The binder covers a surface made mostly of β-strands on a cupin domain-containing protein from Microbacteriaceae. The site offers an exposed strand edge and, beside it, a hydrophobic patch bordered by arginines.

Target sequence: MASSRTLVDDERFRIVEWTIEPGDAIEMHTHALDYAVLPQEGAVMWAVLPDGSELEVPLVPGEAYTRAAGAAHRMENRGAERIVFTEVESKR

Starting sequence of the 68-residue minibinder: SRAAEFKALGITFIYVLDDDGNVLAAYDAEGRPVRVSDLTPDQAEMAEAVRRFQARLKRERERARRRR

Computed backbone of the complex, before any changes:
């Protein structure tokens, strides 16, 4: 099971750091808010979508990407390195 | 193509950051460059939130090094 810690939760943003050890995952979930992903450790993770399809998700240092609310997925660490990234969720 | 990759991943925007969290470059969902001066207010607020987090992380790493 992946672990998380909430760094900020105010009226404008929620910022959560996620850590996924090798072989672990963030279980299937749906994002209620638009959000940015800020990579910190690891190079790649895998998204498993509700229909069973899978996507390789690169984690590129220095590149924060955004996604819209409504995204649903399970996020897996299939590699040998720890994955760490931060999600910045927009409450607007 | 880069646009096809962004679409497959559901990526709506990208910020390219320096080590201090400042935005060096930005790209839209089609992979087209967006001038930093042209960020919308919501995009600019997101960029500032990311910068503040990066600054906090940098300070945490520096404190950990001093304790060793």
């Amino acid at each position: 099971m992946a672990s998380s810690r909430t760094l900020v939760d105010d009226e404008r943003f929620r910022i959560v750091e996620w850590t996924i050890e090798p072989g672990d995952a963030i279980e299937m979930h749906t994002h209620a808010l638009d959000y940015a992903v800020l990579p910190q450790e690891g190079a790649v993770m895998w998204a498993v979508l509700p229909d069973g399809s899978e996507l390789e998700v690169p984690l590129v240092p220095g590149e924060a990407y955004t996604r819209a609310a409504g995204a649903a997925h399970r996020m897996e660490n299939r590699g040998a390195e720890r994955i760490v990234f931060t999600e910045v969720e927009s409450k607007r | 193509s880069r646009a096809a990759e962004f679409k497959a991943l559901g990526i709506t925007f990208i910020y390219v950051l320096d080590d201090d969290g400042n935005v060096l470059a930005a790209y839209d969902a089609e992979g087209r460059p967006v001038r930093v001066s042209d960020l919308t207010p919501d995009q600019a607020e997101m960029a500032e939130a990311v910068r503040r987090f990066q600054a906090r992380l940098k300070r945490e790493r520096e404190r950990a090094r001093r304790r060793r």

Every structure and effect here comes from comparing computed models, and none is measured.

The binder's first strand, including Thr12 to Leu17, pairs with the target's backbone at Gly62, Ala64 and Thr66. Its first helix reaches target Val57, and its second lies across target Leu7, Phe13, Ala36, Leu38 and Val88. Substitutions always refer to the binder. Each candidate is compared with the parent sequence, the best design up to that point.

Candidate 1 combines G10N, I11V and F13H. In the binder's loop, Gly10 grazes target residues 66 to 68 and Ile11 rests on target Tyr65, while binder Phe13 lies against target Thr66 and pairs with its backbone. Introducing the three is predicted to leave binding intact, and the parent stays. Asn10 gains hydrogen bonds to target Ala68 and Ala69, Val11 shifts to target Arg67, and His13 keeps the backbone bonds but loses the packing. Gains and losses may cancel.

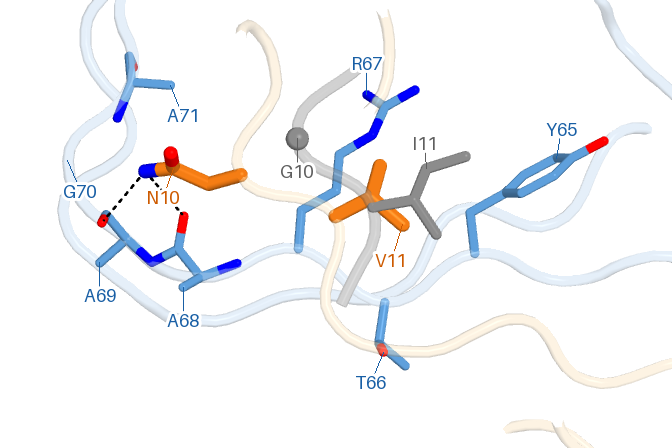
G10N and I11V beside target Tyr65 to Ala71, with old side chains in gray, new ones in orange and target residues in blue. Here and below, any dashes link polar atoms that lie close in one sampled model; the discussion ignores those that don't recur across predictions.

Candidate 2 makes A8F in the first helix, where Ala8 only brushes target Leu55. Against the parent sequence, it likely loses heavily on binding. The model finds no reliable placement for the binder, so contacts cannot explain the loss. There may simply be too little room for a ring.

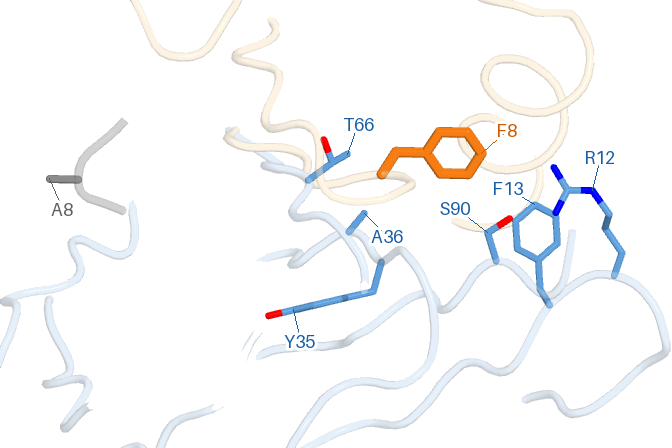
A8F overlaid on the parent's pose, with target Arg12, Phe13, Tyr35, Ala36, Thr66 and Ser90.

Candidate 3 carries L9T, M46Y and R56L. Binder Leu9 contacts target Val57 and bonds through its backbone to target Arg67. In the second helix, Met46 sits among target Phe13, Ala36 and Val88, and Arg56 skims target Leu7. Adding these substitutions should make binding weaker. Thr9 loses the Val57 contact and Leu56 finds no lasting partner, although Tyr46 packs more widely and hydrogen-bonds to the target backbone. Lost packing at position 9 could outweigh that, but no single substitution can be blamed.

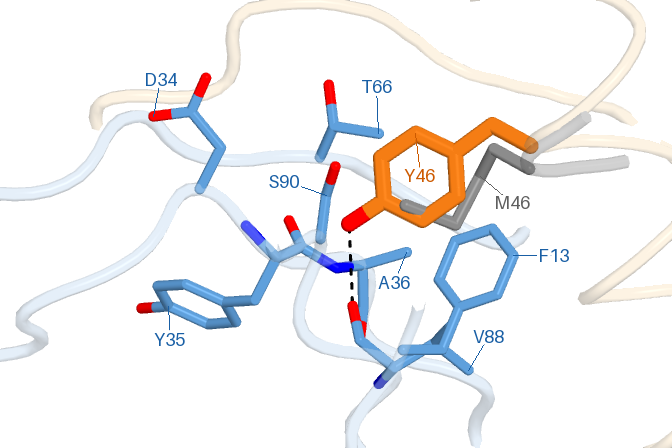
M46Y among target Phe13, Tyr35, Ala36, Thr66, Val88 and Ser90.

Candidate 4, F13S, replaces the binder ring that lies on target Thr66 with a small polar group. Predicted target engagement is reduced relative to the parent. Ser13 retains both the strand pairing and contact with Thr66, while binder Glu45 loses its salt bridge to target Arg92. Serine offers less surface and favors strands less than phenylalanine, which may account for the cost.

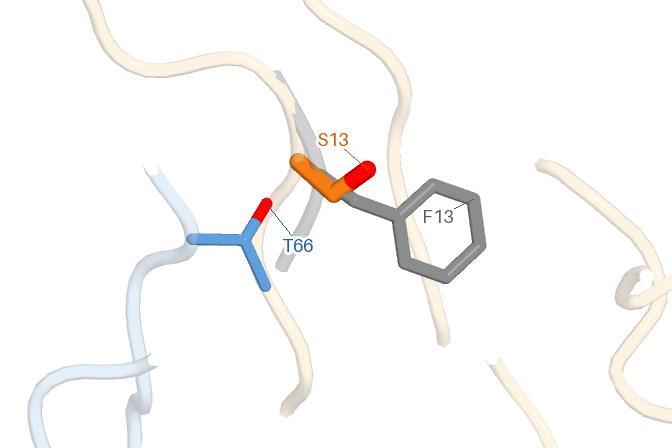
F13S next to target Thr66.

Candidate 5, L9G, removes the first-helix side chain that leans on target Val57. With it introduced, predicted affinity falls sharply. No dependable bound arrangement emerges. Glycine probably both gives up hydrophobic contact and loosens the helix, in keeping with the loss for the candidate containing L9T.

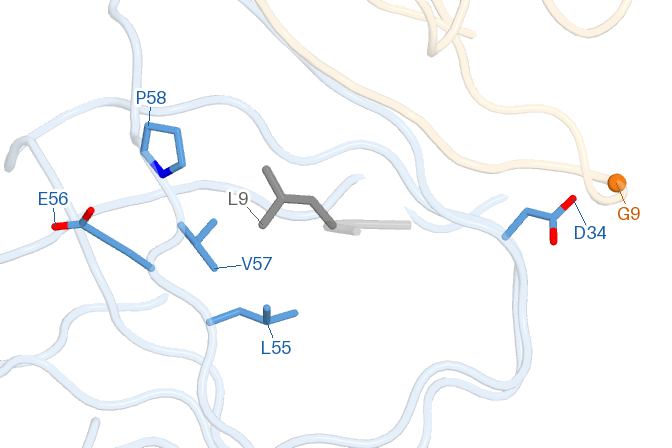
L9G overlaid on the parent's pose, with target Asp34 and Leu55 to Pro58.

Candidate 6, F13V, puts a branched side chain at the strand position facing target Thr66. Introducing it is expected to lower binding. The backbone bonds there survive, but Val13 does not pack against Thr66, and binder Ile14 loses its packing with target Tyr65. Valine suits strands well, so strand preference alone is an unlikely explanation. The serine, valine and histidine results together suggest that a flat ring matters here.

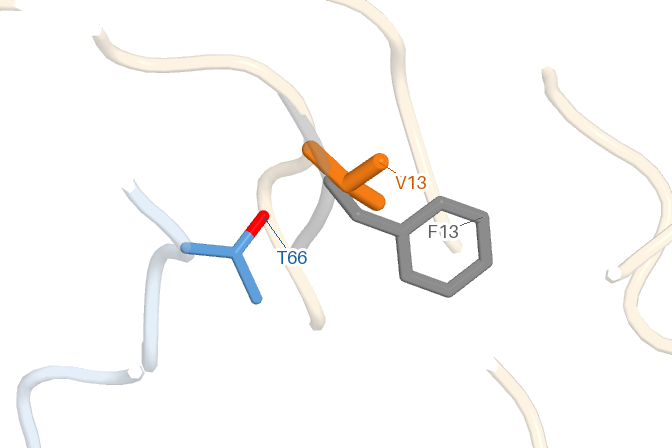
F13V next to target Thr66.

Candidate 7 makes I14Q in the strand, where Ile14 rests against target Tyr65. Against the parent sequence, it likely wins on binding. Gln14 makes only light contact with target Glu63, Ala64 and Tyr65, so the contacts do not explain the gain. A polar amide may suit a partly exposed position better than isoleucine. I14Q joins the parent sequence.

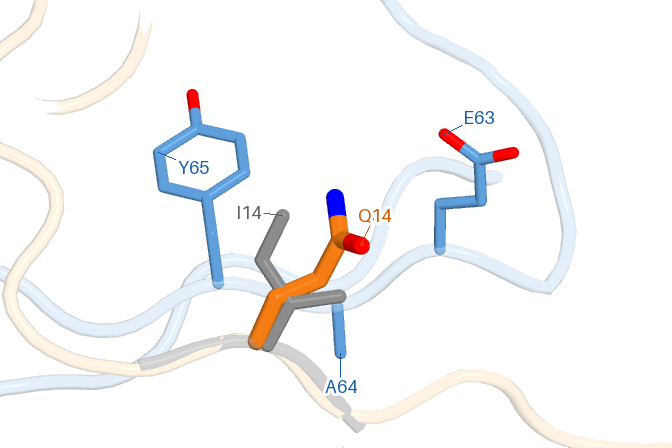
I14Q beside target Glu63, Ala64 and Tyr65.

Candidate 8, Y15F, removes the hydroxyl from a strand residue whose backbone pairs with target Ala64. This substitution should make binding weaker. Phe15 keeps the same pairing, leaving no visible cause at the interface. The hydroxyl might help through solvation or by supporting the binder's own fold.

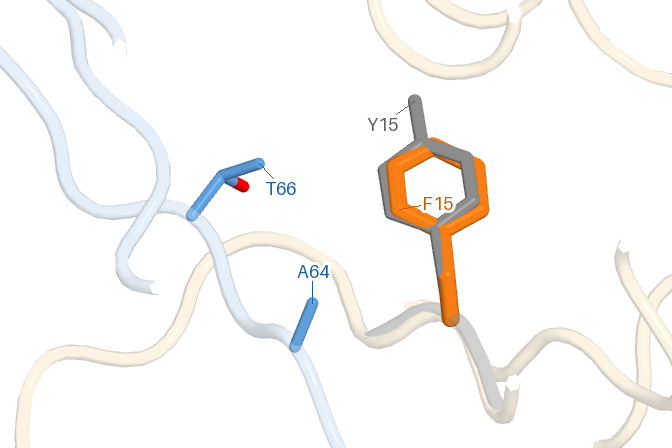
Y15F near target Ala64 and Thr66.

Candidate 9, M46I, alters the helix residue nestled among target Phe13, Ala36 and Val88. Modelled target engagement is comparable to that of the parent, which is kept. Ile46 retains only the Phe13 contact, while binder Gln54 regains a contact with target Leu38. The position appears to tolerate another medium-sized hydrophobic residue.

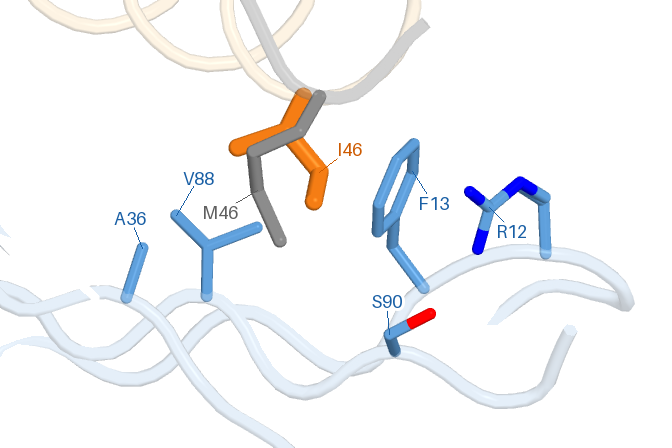
M46I with target Arg12, Phe13, Ala36, Val88 and Ser90.

Candidate 10 combines E5R, V34I and A49V. Binder Glu5, in the first helix, grazes target Pro58, loop residue Val34 has no regular target partner, and Ala49 in the second helix meets target Phe13. With the three introduced, predicted affinity rises. Binder Arg5 and Ile34 make no persistent target contact, whereas Val49 reaches target Val88 as well as Phe13, and binder Val50 eases off target Leu38. Better filling of the hydrophobic patch is plausible, although A49V is not tested alone. All three are carried forward.

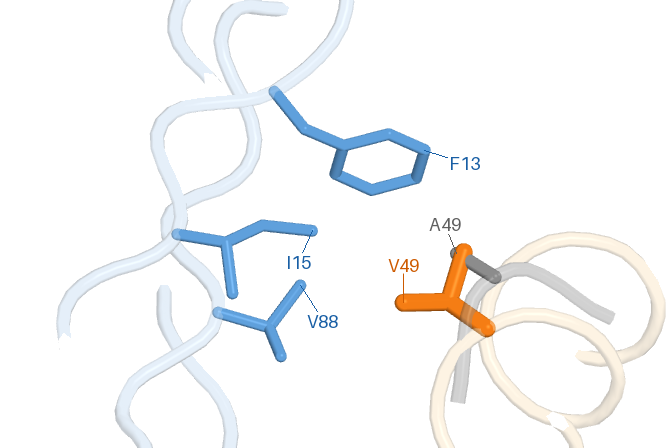
A49V facing target Phe13, Ile15 and Val88.

Candidate 11, G10V, changes the loop glycine that skims target Thr66, Arg67 and Ala68. Introducing it is predicted to lower binding greatly. Val10 hardly engages the target, and the added packing elsewhere does not explain a loss. The loop may need a backbone conformation that is accessible to glycine and asparagine but strained for a β-branched residue.

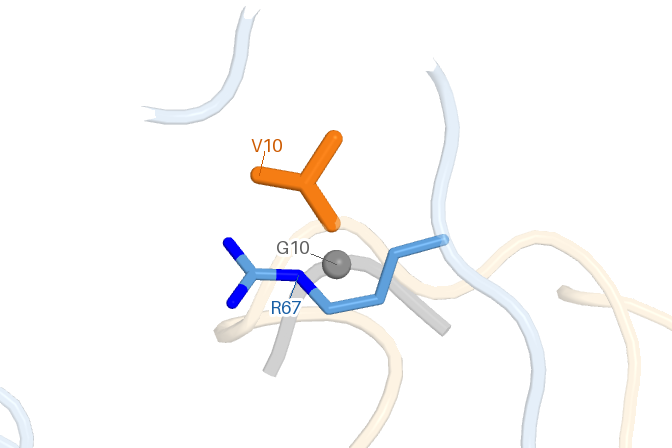
G10V near target Arg67.

Candidate 12 makes E45L in the second helix. Glu45 lies against target Arg12 and Phe13 and forms salt bridges with target Arg12 and Arg92. Against the parent sequence, the substitution likely loses on binding. Leu45 keeps only the Phe13 contact. A neutral side chain cannot pair with the arginines, and contacts gained elsewhere apparently fail to compensate.

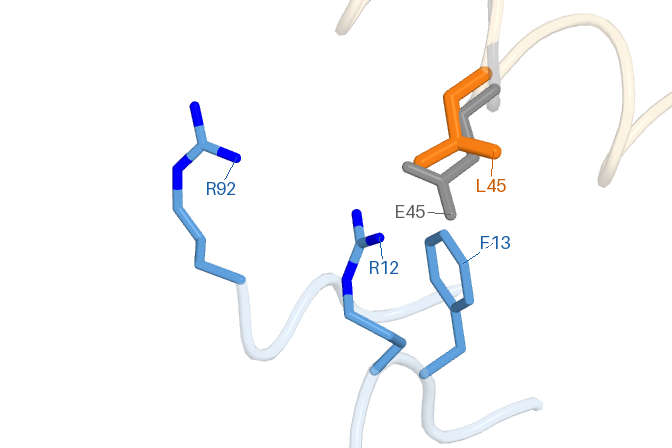
E45L with target Arg12, Phe13 and Arg92.

Candidate 13, F53T, shrinks a second-helix residue that contacts target Leu7 and Ile15 in the current parent. Adding it should make binding tighter. Thr53 settles against target Leu38, binder Arg56 now lies along target Leu7 and hydrogen-bonds to its backbone, and binder Glu60 regains a salt bridge with target Arg5. Although binder Val49 loses contact with target Val88, removing the ring may let this end of the helix seat better. F53T enters the parent sequence.

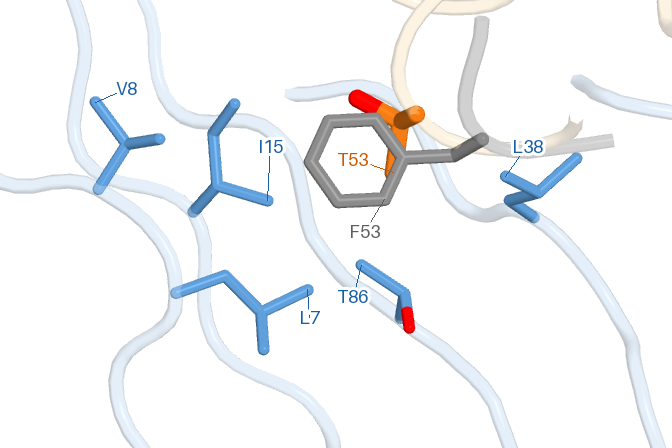
F53T among target Leu7, Val8, Ile15, Leu38 and Thr86.

Candidate 14 carries E45W, V49M and T53F. Binder Glu45 pairs with target Arg12 and Arg92, Val49 touches target Phe13, and Thr53 meets target Leu38. Predicted target engagement is much reduced relative to the parent. All three new side chains pack against the target, but both salt bridges at position 45 vanish, as does the hydrogen bond from binder Arg56 to target Leu7. This agrees with the single substitutions at 45 and 53, while the share due to V49M is unknown.

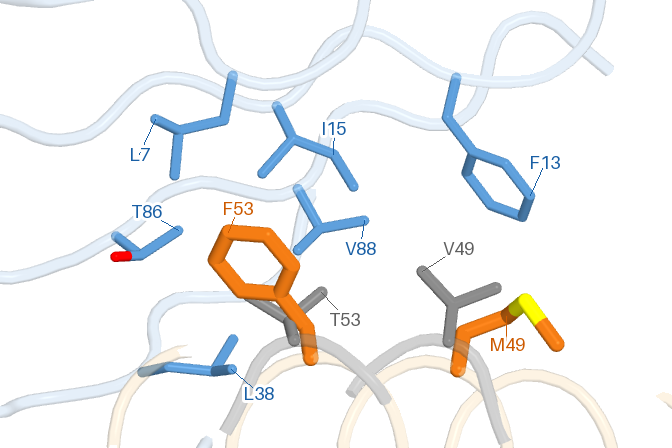
T53F and V49M with target Leu7, Phe13, Ile15, Leu38, Thr86 and Val88.

Candidate 15, D42E, lengthens an acid early in the second helix. Asp42 pairs with target Arg92 in the starting design but has no stable target partner in the current parent. With the substitution introduced, computed affinity holds steady, and the parent is retained. Glu42 also stays unengaged, which probably explains why this conservative swap matters so little.

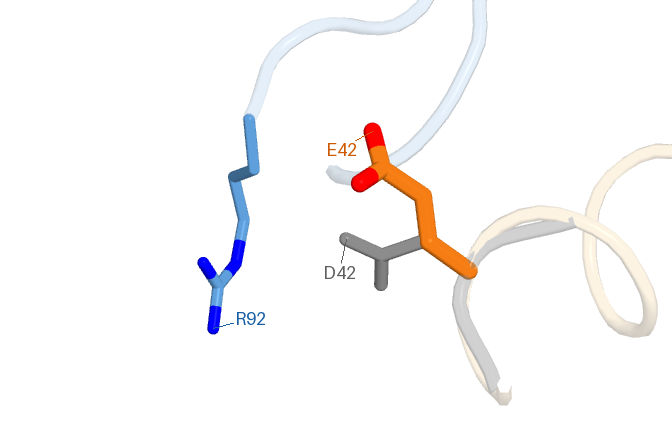
D42E near target Arg92.

Candidate 16, E60F, replaces the second-helix acid that forms a salt bridge with target Arg5. Introducing it is expected to lower binding. Phe60 finds no lasting contact, and binder Arg56 loses its hold on target Leu7. Since binder Arg56 sits close to target Arg5 in the parent, Glu60 may also help by offsetting two neighboring positive charges.

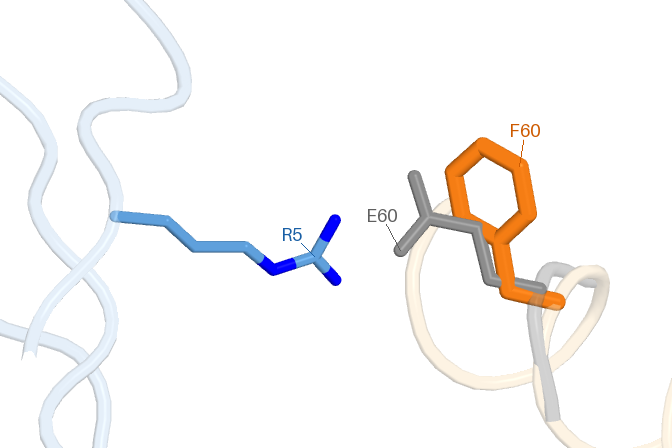
E60F near target Arg5.

Candidate 17, V50L, enlarges a second-helix residue that lightly touches target Ala36, Leu38 and Ala64. Against the parent sequence, it likely ties on binding, and it is not kept. Leu50 packs against target Leu38 and Ala64, but binder Phe13 loses its packing with target Thr66. One contact seems to be traded for another.

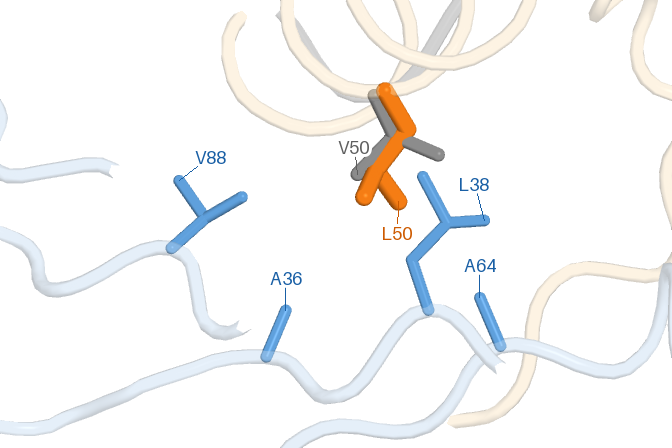
V50L with target Ala36, Leu38, Ala64 and Val88.

The best design overall is candidate 13, which carries E5R, I14Q, V34I, A49V and F53T. It is predicted to bind far better than the starting design, and its interface is modelled with confidence.

Final sequence: SRAARFKALGITFQYVLDDDGNVLAAYDAEGRPIRVSDLTPDQAEMAEVVRRTQARLKRERERARRRR

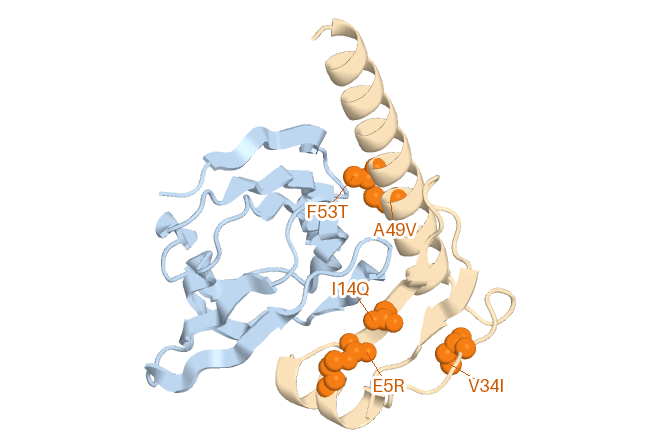
The final complex, with the target in pale blue, the binder in pale orange and side chains that differ from the start as orange spheres.

The predictions favor a binder that pairs a strand with target Gly62, Ala64 and Thr66 and lays a helix over the adjoining hydrophobic patch. Along the binder's strand they prefer a ring at 13, glutamine over isoleucine at 14 and tyrosine over phenylalanine at 15. Ahead of it, they favor a small residue at 8, leucine at 9 against target Val57, and glycine at 10, where asparagine may also serve.

On the binder's second helix, they favor moderate hydrophobic side chains at 46, 49 and 50, and threonine over phenylalanine at 53, with binder Arg56 reaching target Leu7. Acids are preferred at 45, facing target Arg12 and Arg92, and at 60, facing target Arg5, while either acid serves at 42. The changes to avoid are a bulky ring at 8 or 53, glycine at 9, valine at 10, loss of the ring at 13, and hydrophobic replacements for Glu45 or Glu60.